The target is a PqqD family protein from Acidobacteriaceae. Its binding site combines a strand, a short loop and neighbouring helices, and the binder is a nanobody.

Target sequence: MLTITPNLRSVVDHDGAVILDIPNNAMTTLNSTGAYVWERLERGMTLTAIVAELASETGTDEAVVAKDVDAFMEELKSKQLLAAF

Starting nanobody: QVQLQESGGGLVQAGGSLKLSCTASGLTFSSYTMGWFRQIARKKREFVASISSSGGSTNYLDSVKGRFIISRDDAKNTLYLQMNSLKPEDTAVYYCAAVRLGFGHNSPSNYDYWGQGTQVTVSS

Predicted complex (target, then binder):
Amino acid sequence: MLTITPNLRSVVDHDGAVILDIPNNAMTTLNSTGAYVWERLERGMTLTAIVAELASETGTDEAVVAKDVDAFMEELKSKQLLAAF
Amino acid sequence: QVQLQESGGGLVQAGGSLKLSCTASGLTFSSYTMGWFRQIARKKREFVASISSSGGSTNYLDSVKGRFIISRDDAKNTLYLQMNSLKPEDTAVYYCAAVRLGFGHNSPSNYDYWGQGTQVTVSS
Repeated sequence: MLTITPNLRSVVDHDGAVILDIPNNAMTTLNSTGAYVWERLERGMTLTAIVAELASETGTDEAVVAKDVDAFMEELKSKQLLAAF
Repeated sequence: QVQLQESGGGLVQAGGSLKLSCTASGLTFSSYTMGWFRQIARKKREFVASISSSGGSTNYLDSVKGRFIISRDDAKNTLYLQMNSLKPEDTAVYYCAAVRLGFGHNSPSNYDYWGQGTQVTVSS
């Protein structure tokens, strides 16, 4: 089970996000779609809930949204922004 | 100031190959998803290919899959498109584009930065 890596700092708004990983001296920037998902991960929402909310708000099929969100989650893993617990 | 500059376009016979390059400046290249789009006169820009910031995920327009190969060299801040088995239908202006991490990478409206384009003409 993956969750947000602890001790990250972020600034999030509707146009995007900046995530700082100070121990690793790394910065990641997100566009509006990435920021939408990231903010909800920070609030502790499940991926299933995030996908359902996004699909409802955009009128997009949940299967399509789920595939996009899954690919984004893989990018976050590659940047070490997600951790196993 | 971010700049994306395409090169490598030109005239080629059907069945031939071209390799496009896009050199980026003014951004941290390794932090961006990169894409190629193309535009035939007076039509909307069409998604061709994208490559994730890590290089681990690539996507292609169905009609170019198996013929085109997207790649990136982060040490040179350069994006590539190897175009093989070219067809007259591939004739277009090809654009390089960059977007912060997220999704919806097949939509031109999601991209933050664009190059000025390079012409590819495939003769029969």

Numbering is sequential along each chain, not by an antibody scheme. All structures and effects of sequence changes are computed rather than measured. Each variant is built on and compared with the template, the best design so far.

## Variant 1

Binder S53, in CDR2, hydrogen-bonds to target E75. Binder R100, in CDR3, lies against target T29, L30 and N31 and bonds to the D15 and L30 backbone. Does S53→T with R100→Y give a predicted gain of affinity?

Prediction: Yes, affinity improves, and this becomes the template. T53 hydrogen-bonds to target E75 and K79, while Y100 covers the same patch as arginine and bonds through its backbone to target N31. Binder L101 gains target F72 and E75, though binder S30 loses its bond to K79. Either change could explain the apparently closer fit.

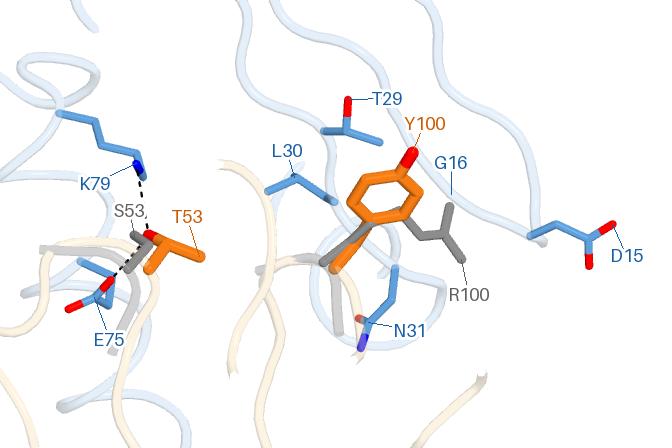
R100→Y and S53→T, old side chains gray and new orange, with target residues including T29, L30, N31, E75 and K79 in blue. Here and below, any dashes link polar atoms that lie close in one sampled model; some don't hold up in repeat predictions, and the text doesn't count them.

## Variant 2

Binder T53 bonds to target E75 and K79, and G102 in CDR3 grazes target N31, T33, G34 and F72. How does T53→A with G102→L rate for binding?

Prediction: Very harmful, most likely. No reliable complex emerges. Alanine lacks threonine's hydroxyl, and leucine may crowd the target.

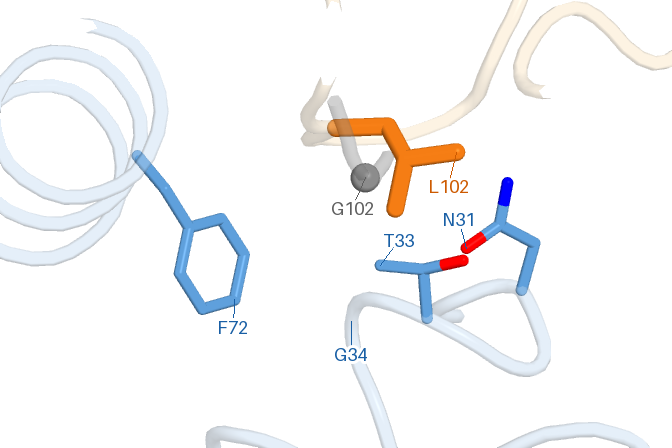
G102→L with target N31, T33, G34 and F72.

## Variant 3

Binder G102 only brushes the target around G34. Is the effect of G102→V alone on modelled affinity positive, negative or null?

Prediction: Strongly negative. The binder cannot be placed with confidence. There may be no room for a side chain, or the loop may need glycine's flexibility.

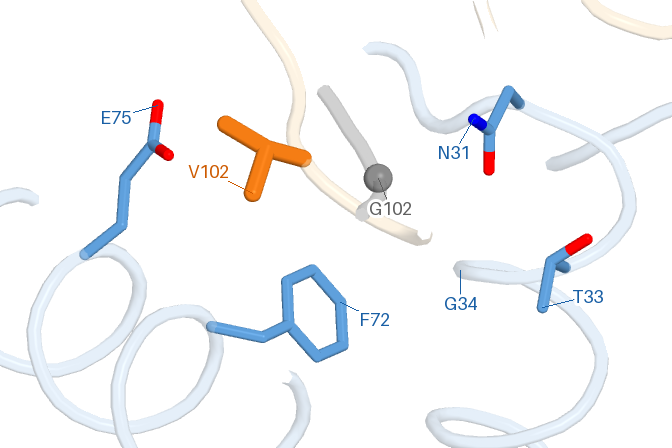
G102→V with target N31, T33, G34, F72 and E75.

## Variant 4

Binder T53 and S54 both hydrogen-bond to target E75, and T53 also to K79. Is T53→S with S54→N expected to raise affinity?

Prediction: No, it reduces affinity sharply. The binding arrangement is uncertain, so disrupted bonding around target E75 is only a possibility.

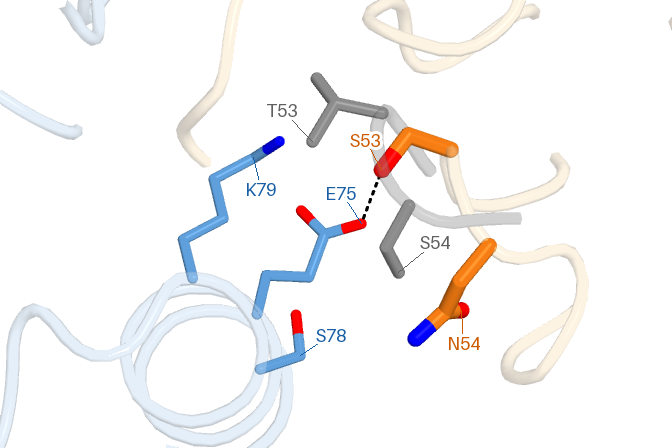
T53→S and S54→N with target E75, S78 and K79.

## Variant 5

Binder S30, in CDR1, skims target K79, while F103 nestles among target T33, V37, L54, D68 and F72. How does S30→N with F103→H rate?

Prediction: Most likely very damaging to binding. No dependable pose results. Polar histidine probably suits this largely hydrophobic pocket poorly, though its effect is not isolated.

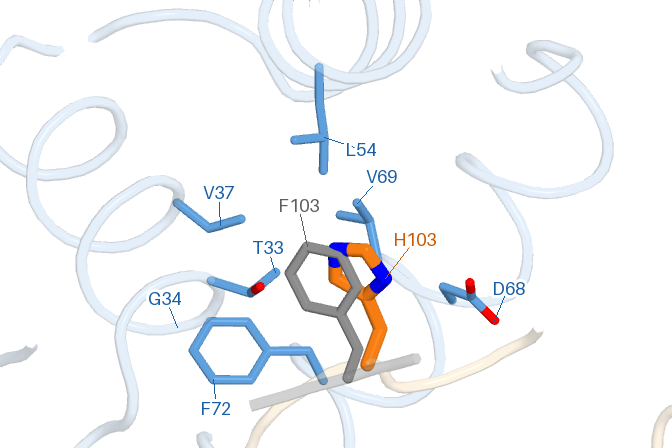
F103→H with target T33, V37, L54, D68 and F72.

## Variant 6

Binder T53 bonds to target E75 and K79. L101, in CDR3, pairs backbones with target T29 and N31 and touches L30, F72, E75 and K79. Is the effect of T53→N with L101→H positive, negative or null?

Prediction: Strongly negative for affinity. The complex is unresolved. Histidine may spoil nonpolar packing, or asparagine may misalign the CDR2 bonds.

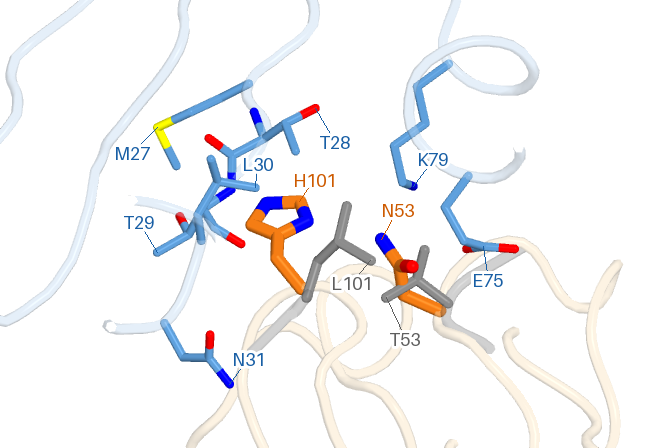
L101→H and T53→N laid onto the template's pose, with target T29, L30, N31, E75 and K79.

## Variant 7

Binder T53 and L101 both meet target E75 and K79, and L101 also reaches L30 and F72. Does T53→S with L101→I increase computed affinity?

Prediction: No, affinity falls. There is no trustworthy pose to explain why. Both changes are conservative, which suggests that shape matters at one or both positions.

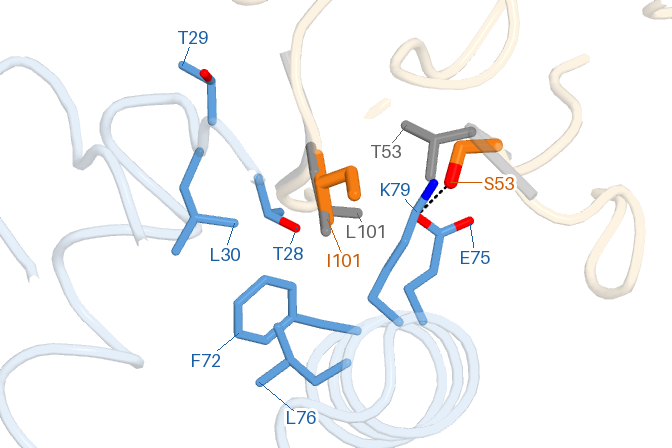
L101→I and T53→S with target L30, F72, E75 and K79.

## Variant 8

Binder S31, in CDR1, has no lasting contact with the target. How does S31→Q rate for binding?

Prediction: Beneficial, most likely, and the template takes it up. Q31 hydrogen-bonds to the backbone of target M27 and T29 and to the T29 side chain. Glutamine's length probably lets it reach a strand that serine cannot.

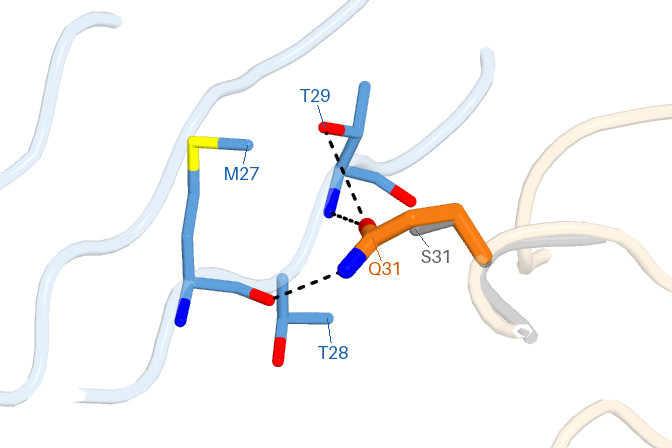
S31→Q with target M27, T28 and T29.

## Variant 9

In the binder's CDR3, G104 grazes target D68 and S107 makes no consistent contact. Is the effect of G104→F with S107→N positive, negative or null?

Prediction: Positive for affinity, and both changes enter the template. F104 rests against target L54, V65 and D68, its backbone bonding to D68, while N107 still lacks a steady partner. Added hydrophobic packing is a plausible cause, although the changes are not tested separately.

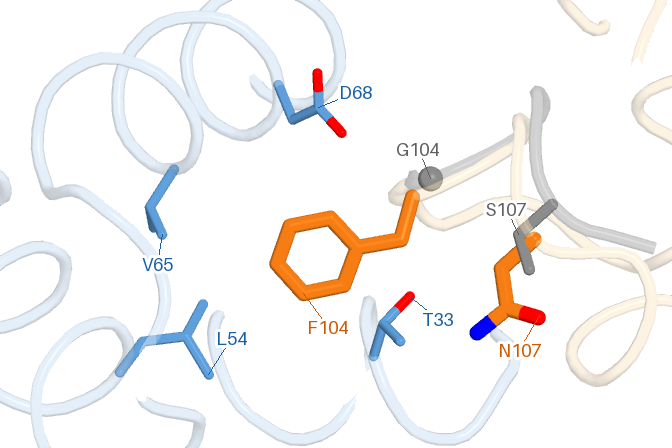
G104→F and S107→N with target T33, L54, V65 and D68.

## Variant 10

Binder S52, in CDR2, hydrogen-bonds to target E75, and Y100 covers target T29, L30 and N31. Does S52→R with Y100→F bring a predicted affinity gain?

Prediction: No, it reduces affinity. F100 keeps tyrosine's contacts. R52 forms salt bridges with target D68 and E75, but binder S54 loses its bonds to E75. That loss, or the missing tyrosine hydroxyl, may outweigh the new charge pairs.

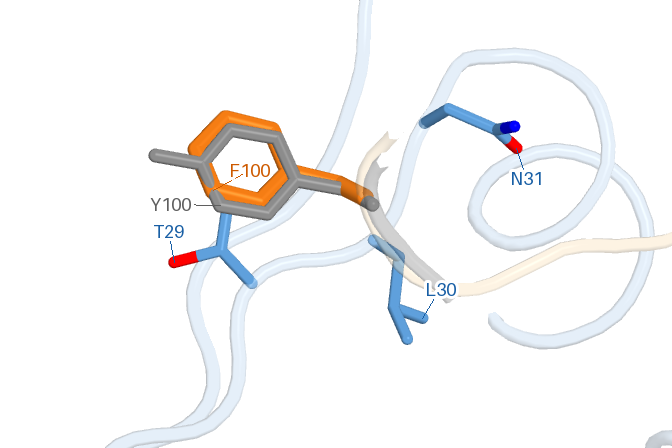
Y100→F with target T29, L30 and N31.

## Variant 11

Binder G102 sits lightly against target N31, T33, G34 and F72. How does G102→N rate for binding?

Prediction: Very harmful, most likely. The binder finds no settled position. A polar side chain fares as badly as valine, pointing to space or backbone shape rather than polarity.

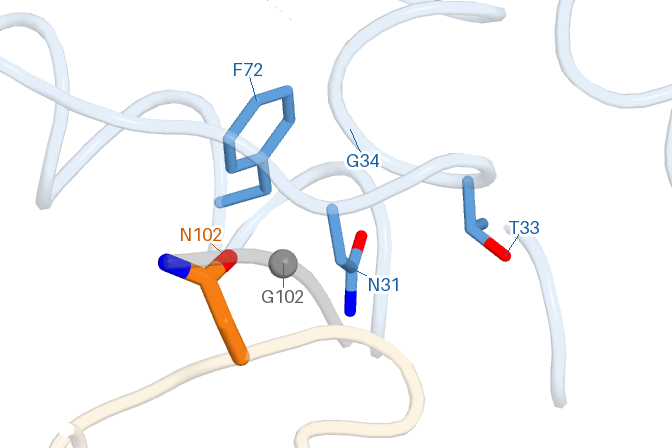
G102→N with target N31, T33, G34 and F72.

## Variant 12

Binder Y100 lies along target T29, L30 and N31, and F104 against target L54, V65 and D68. Is the effect of Y100→R with F104→L positive, negative or null?

Prediction: Strongly negative for affinity. R100 recovers its bonds to the target D15 and L30 backbone, but L104 touches only target T33. Leaving the hydrophobic patch may cost more than those bonds return.

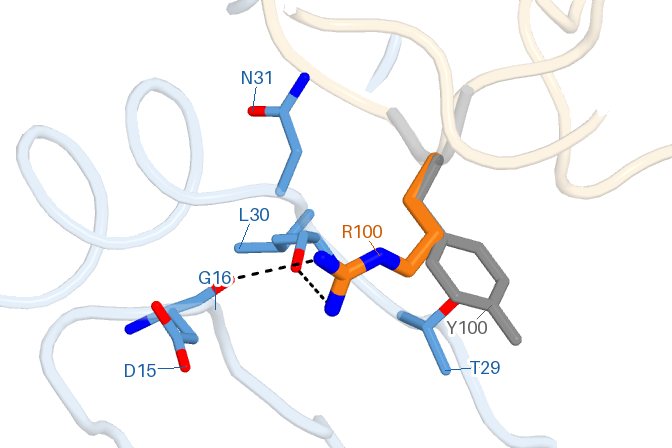
Y100→R with target D15, T29, L30 and N31.

## Variant 13

Binder L101 touches target L30, F72, E75 and K79, and F103 occupies the pocket of target T33, V37, L54, D68, V69 and F72. Is L101→V with F103→L expected to raise affinity?

Prediction: Yes, affinity improves, giving a new template. V101 releases target K79 but pairs backbones with T29 as well as N31, and L103 keeps the pocket except for target L54. Smaller hydrophobic side chains may seat the loop better, even though binder S52 and the S54 backbone lose hold of target E75.

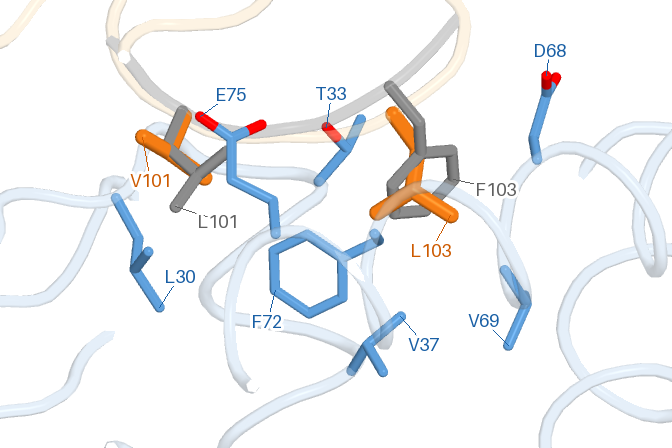
F103→L and L101→V with target L30, V37, V69, F72 and E75.

## Variant 14

Binder L103 sits among target T33, V37, D68, V69 and F72, with F104 on target L54, V65 and D68. How does L103→F with F104→Y rate?

Prediction: Most likely very damaging to binding. F103 regains target L54, but Y104 retains only D68. The added hydroxyl may suit the hydrophobic patch poorly, or the neighbouring rings may compete for space.

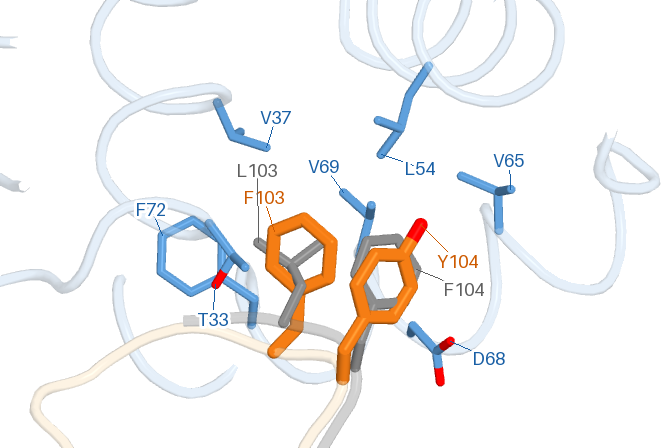
L103→F and F104→Y with target V37, L54, V65, D68 and F72.

## Variant 15

Binder T53 bonds to target E75 and K79, and Y100 spans target T29, L30 and N31. Is the effect of T53→E with Y100→T positive, negative or null?

Prediction: Strongly negative for affinity. E53 makes a salt bridge with target K79 but puts negative charge beside E75, and T100 reaches only target T29. Repulsion and lost packing may both contribute.

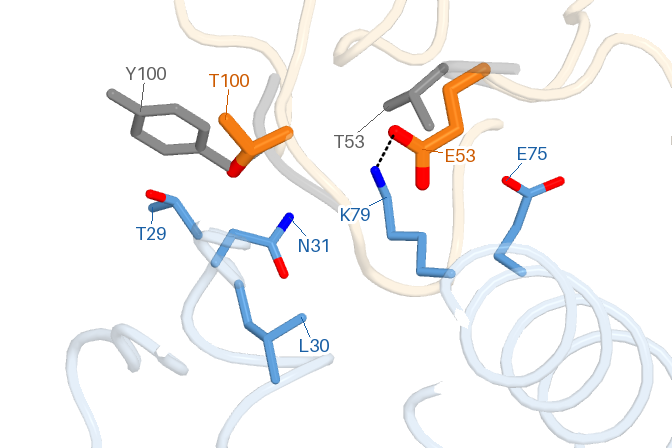
T53→E and Y100→T with target T29, L30, N31, E75 and K79.

## Variant 16

Binder Y100 rests on target T29, L30 and N31, and L103 fills the pocket around target V37, V69 and F72. Does Y100→H with L103→Y increase modelled affinity?

Prediction: No, affinity drops steeply. H100 preserves the packing, but Y103 trades target V69 and F72 for L54, which binder F104 loses. Tyrosine may be too large or polar for the pocket.

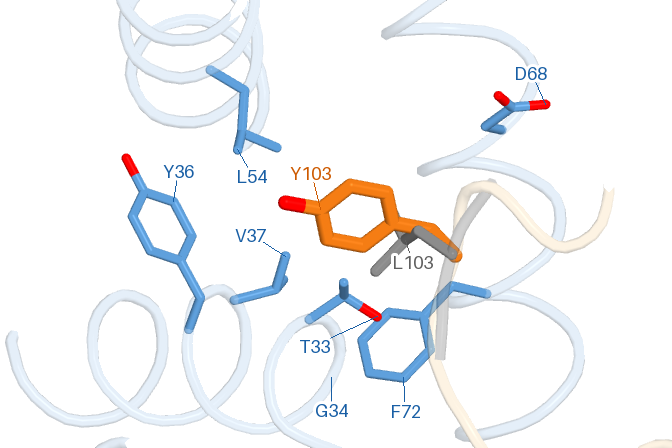
L103→Y with target T33, V37, L54, D68 and F72.

## Variant 17

Binder Y100 covers target T29, L30 and N31, and F104 covers target L54, V65 and D68. How does Y100→L with F104→L rate for binding?

Prediction: Very harmful, most likely. L100 loses target L30, L104 keeps only target D68, and binder V101 loses its backbone bond to T29. Leucine apparently cannot span these surfaces as a ring does.

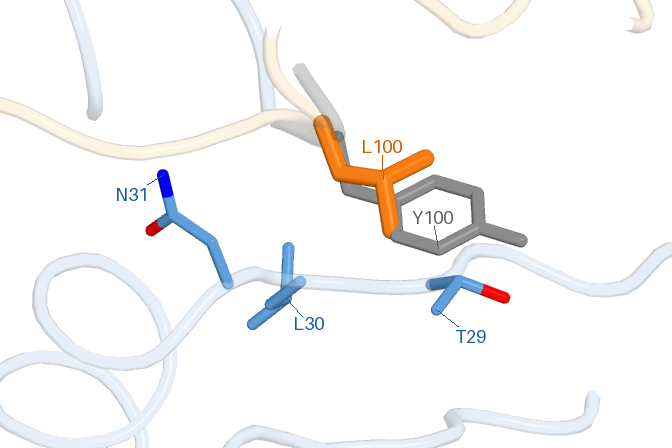
Y100→L with target T29, L30 and N31.

## Variant 18

Binder F104 leans on target L54, V65 and D68. Is the effect of F104→M positive, negative or null?

Prediction: Negative for affinity. M104 holds only target L54. This isolated change suggests that the ring's broad shape matters beyond hydrophobicity.

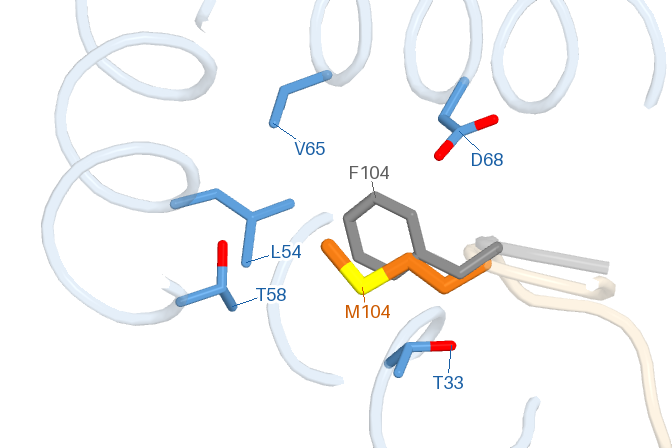
F104→M with target L54, V65 and D68.

## Variant 19

Binder Y100 lies against target T29, L30 and N31, while G102 skims target N31, T33, G34 and F72. Does Y100→T with G102→M give a computed affinity gain?

Prediction: No, it greatly reduces affinity. No reliable complex forms, as with every other replacement of G102, though losing the tyrosine ring may add to the damage.

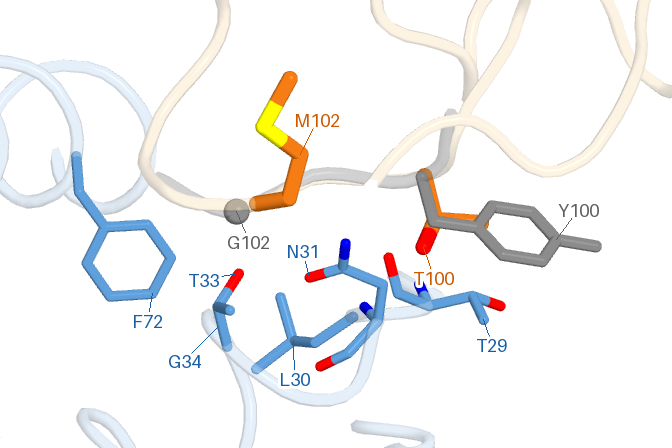
Y100→T and G102→M with target T29, L30, N31, T33, G34 and F72.

## What the target wants

The best design is variant 13, predicted to bind far better than the start through a confidently modelled interface. It carries S31→Q, S53→T, R100→Y, L101→V, F103→L, G104→F and S107→N.

Final sequence: QVQLQESGGGLVQAGGSLKLSCTASGLTFSQYTMGWFRQIARKKREFVASISTSGGSTNYLDSVKGRFIISRDDAKNTLYLQMNSLKPEDTAVYYCAAVYVGLFHNNPSNYDYWGQGTQVTVSS

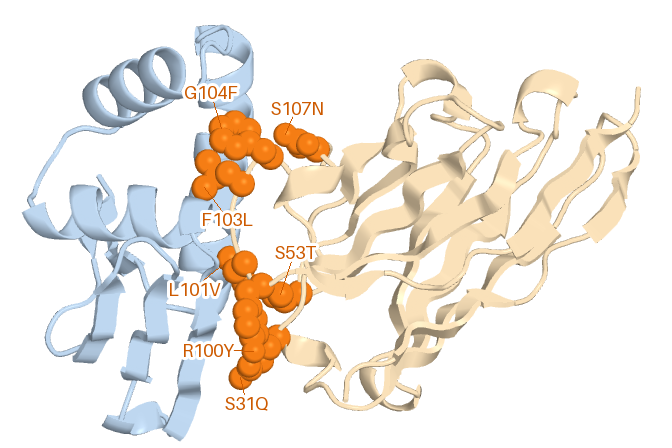
The final complex, target pale blue and binder pale orange, with side chains that differ from the start as orange spheres.

The predictions favor an interface carried by the binder's CDR3. V99 touches target N31, tyrosine at 100 covers target T29 to N31, and a compact hydrophobic residue at 101 pairs its backbone with the same stretch. Position 102 stays glycine. A nonpolar residue at 103, best seen as leucine alongside V101, fills the pocket by target V37, V69 and F72, and phenylalanine at 104 covers target L54 and V65.

Outside CDR3, they favor threonine at 53, whose neutral hydroxyl suits the oppositely charged target E75 and K79. Glutamine at binder position 31 helps when introduced, although its bonds are not among the final design's steady contacts. N107 has no demonstrated role.

The predictions argue most directly against a side chain at 102 and against replacing F104. From paired changes, and so less certainly, they also disfavor polar rings at 101 or 103, nonaromatic residues at 100, arginine at 52 and negative charge beside target E75.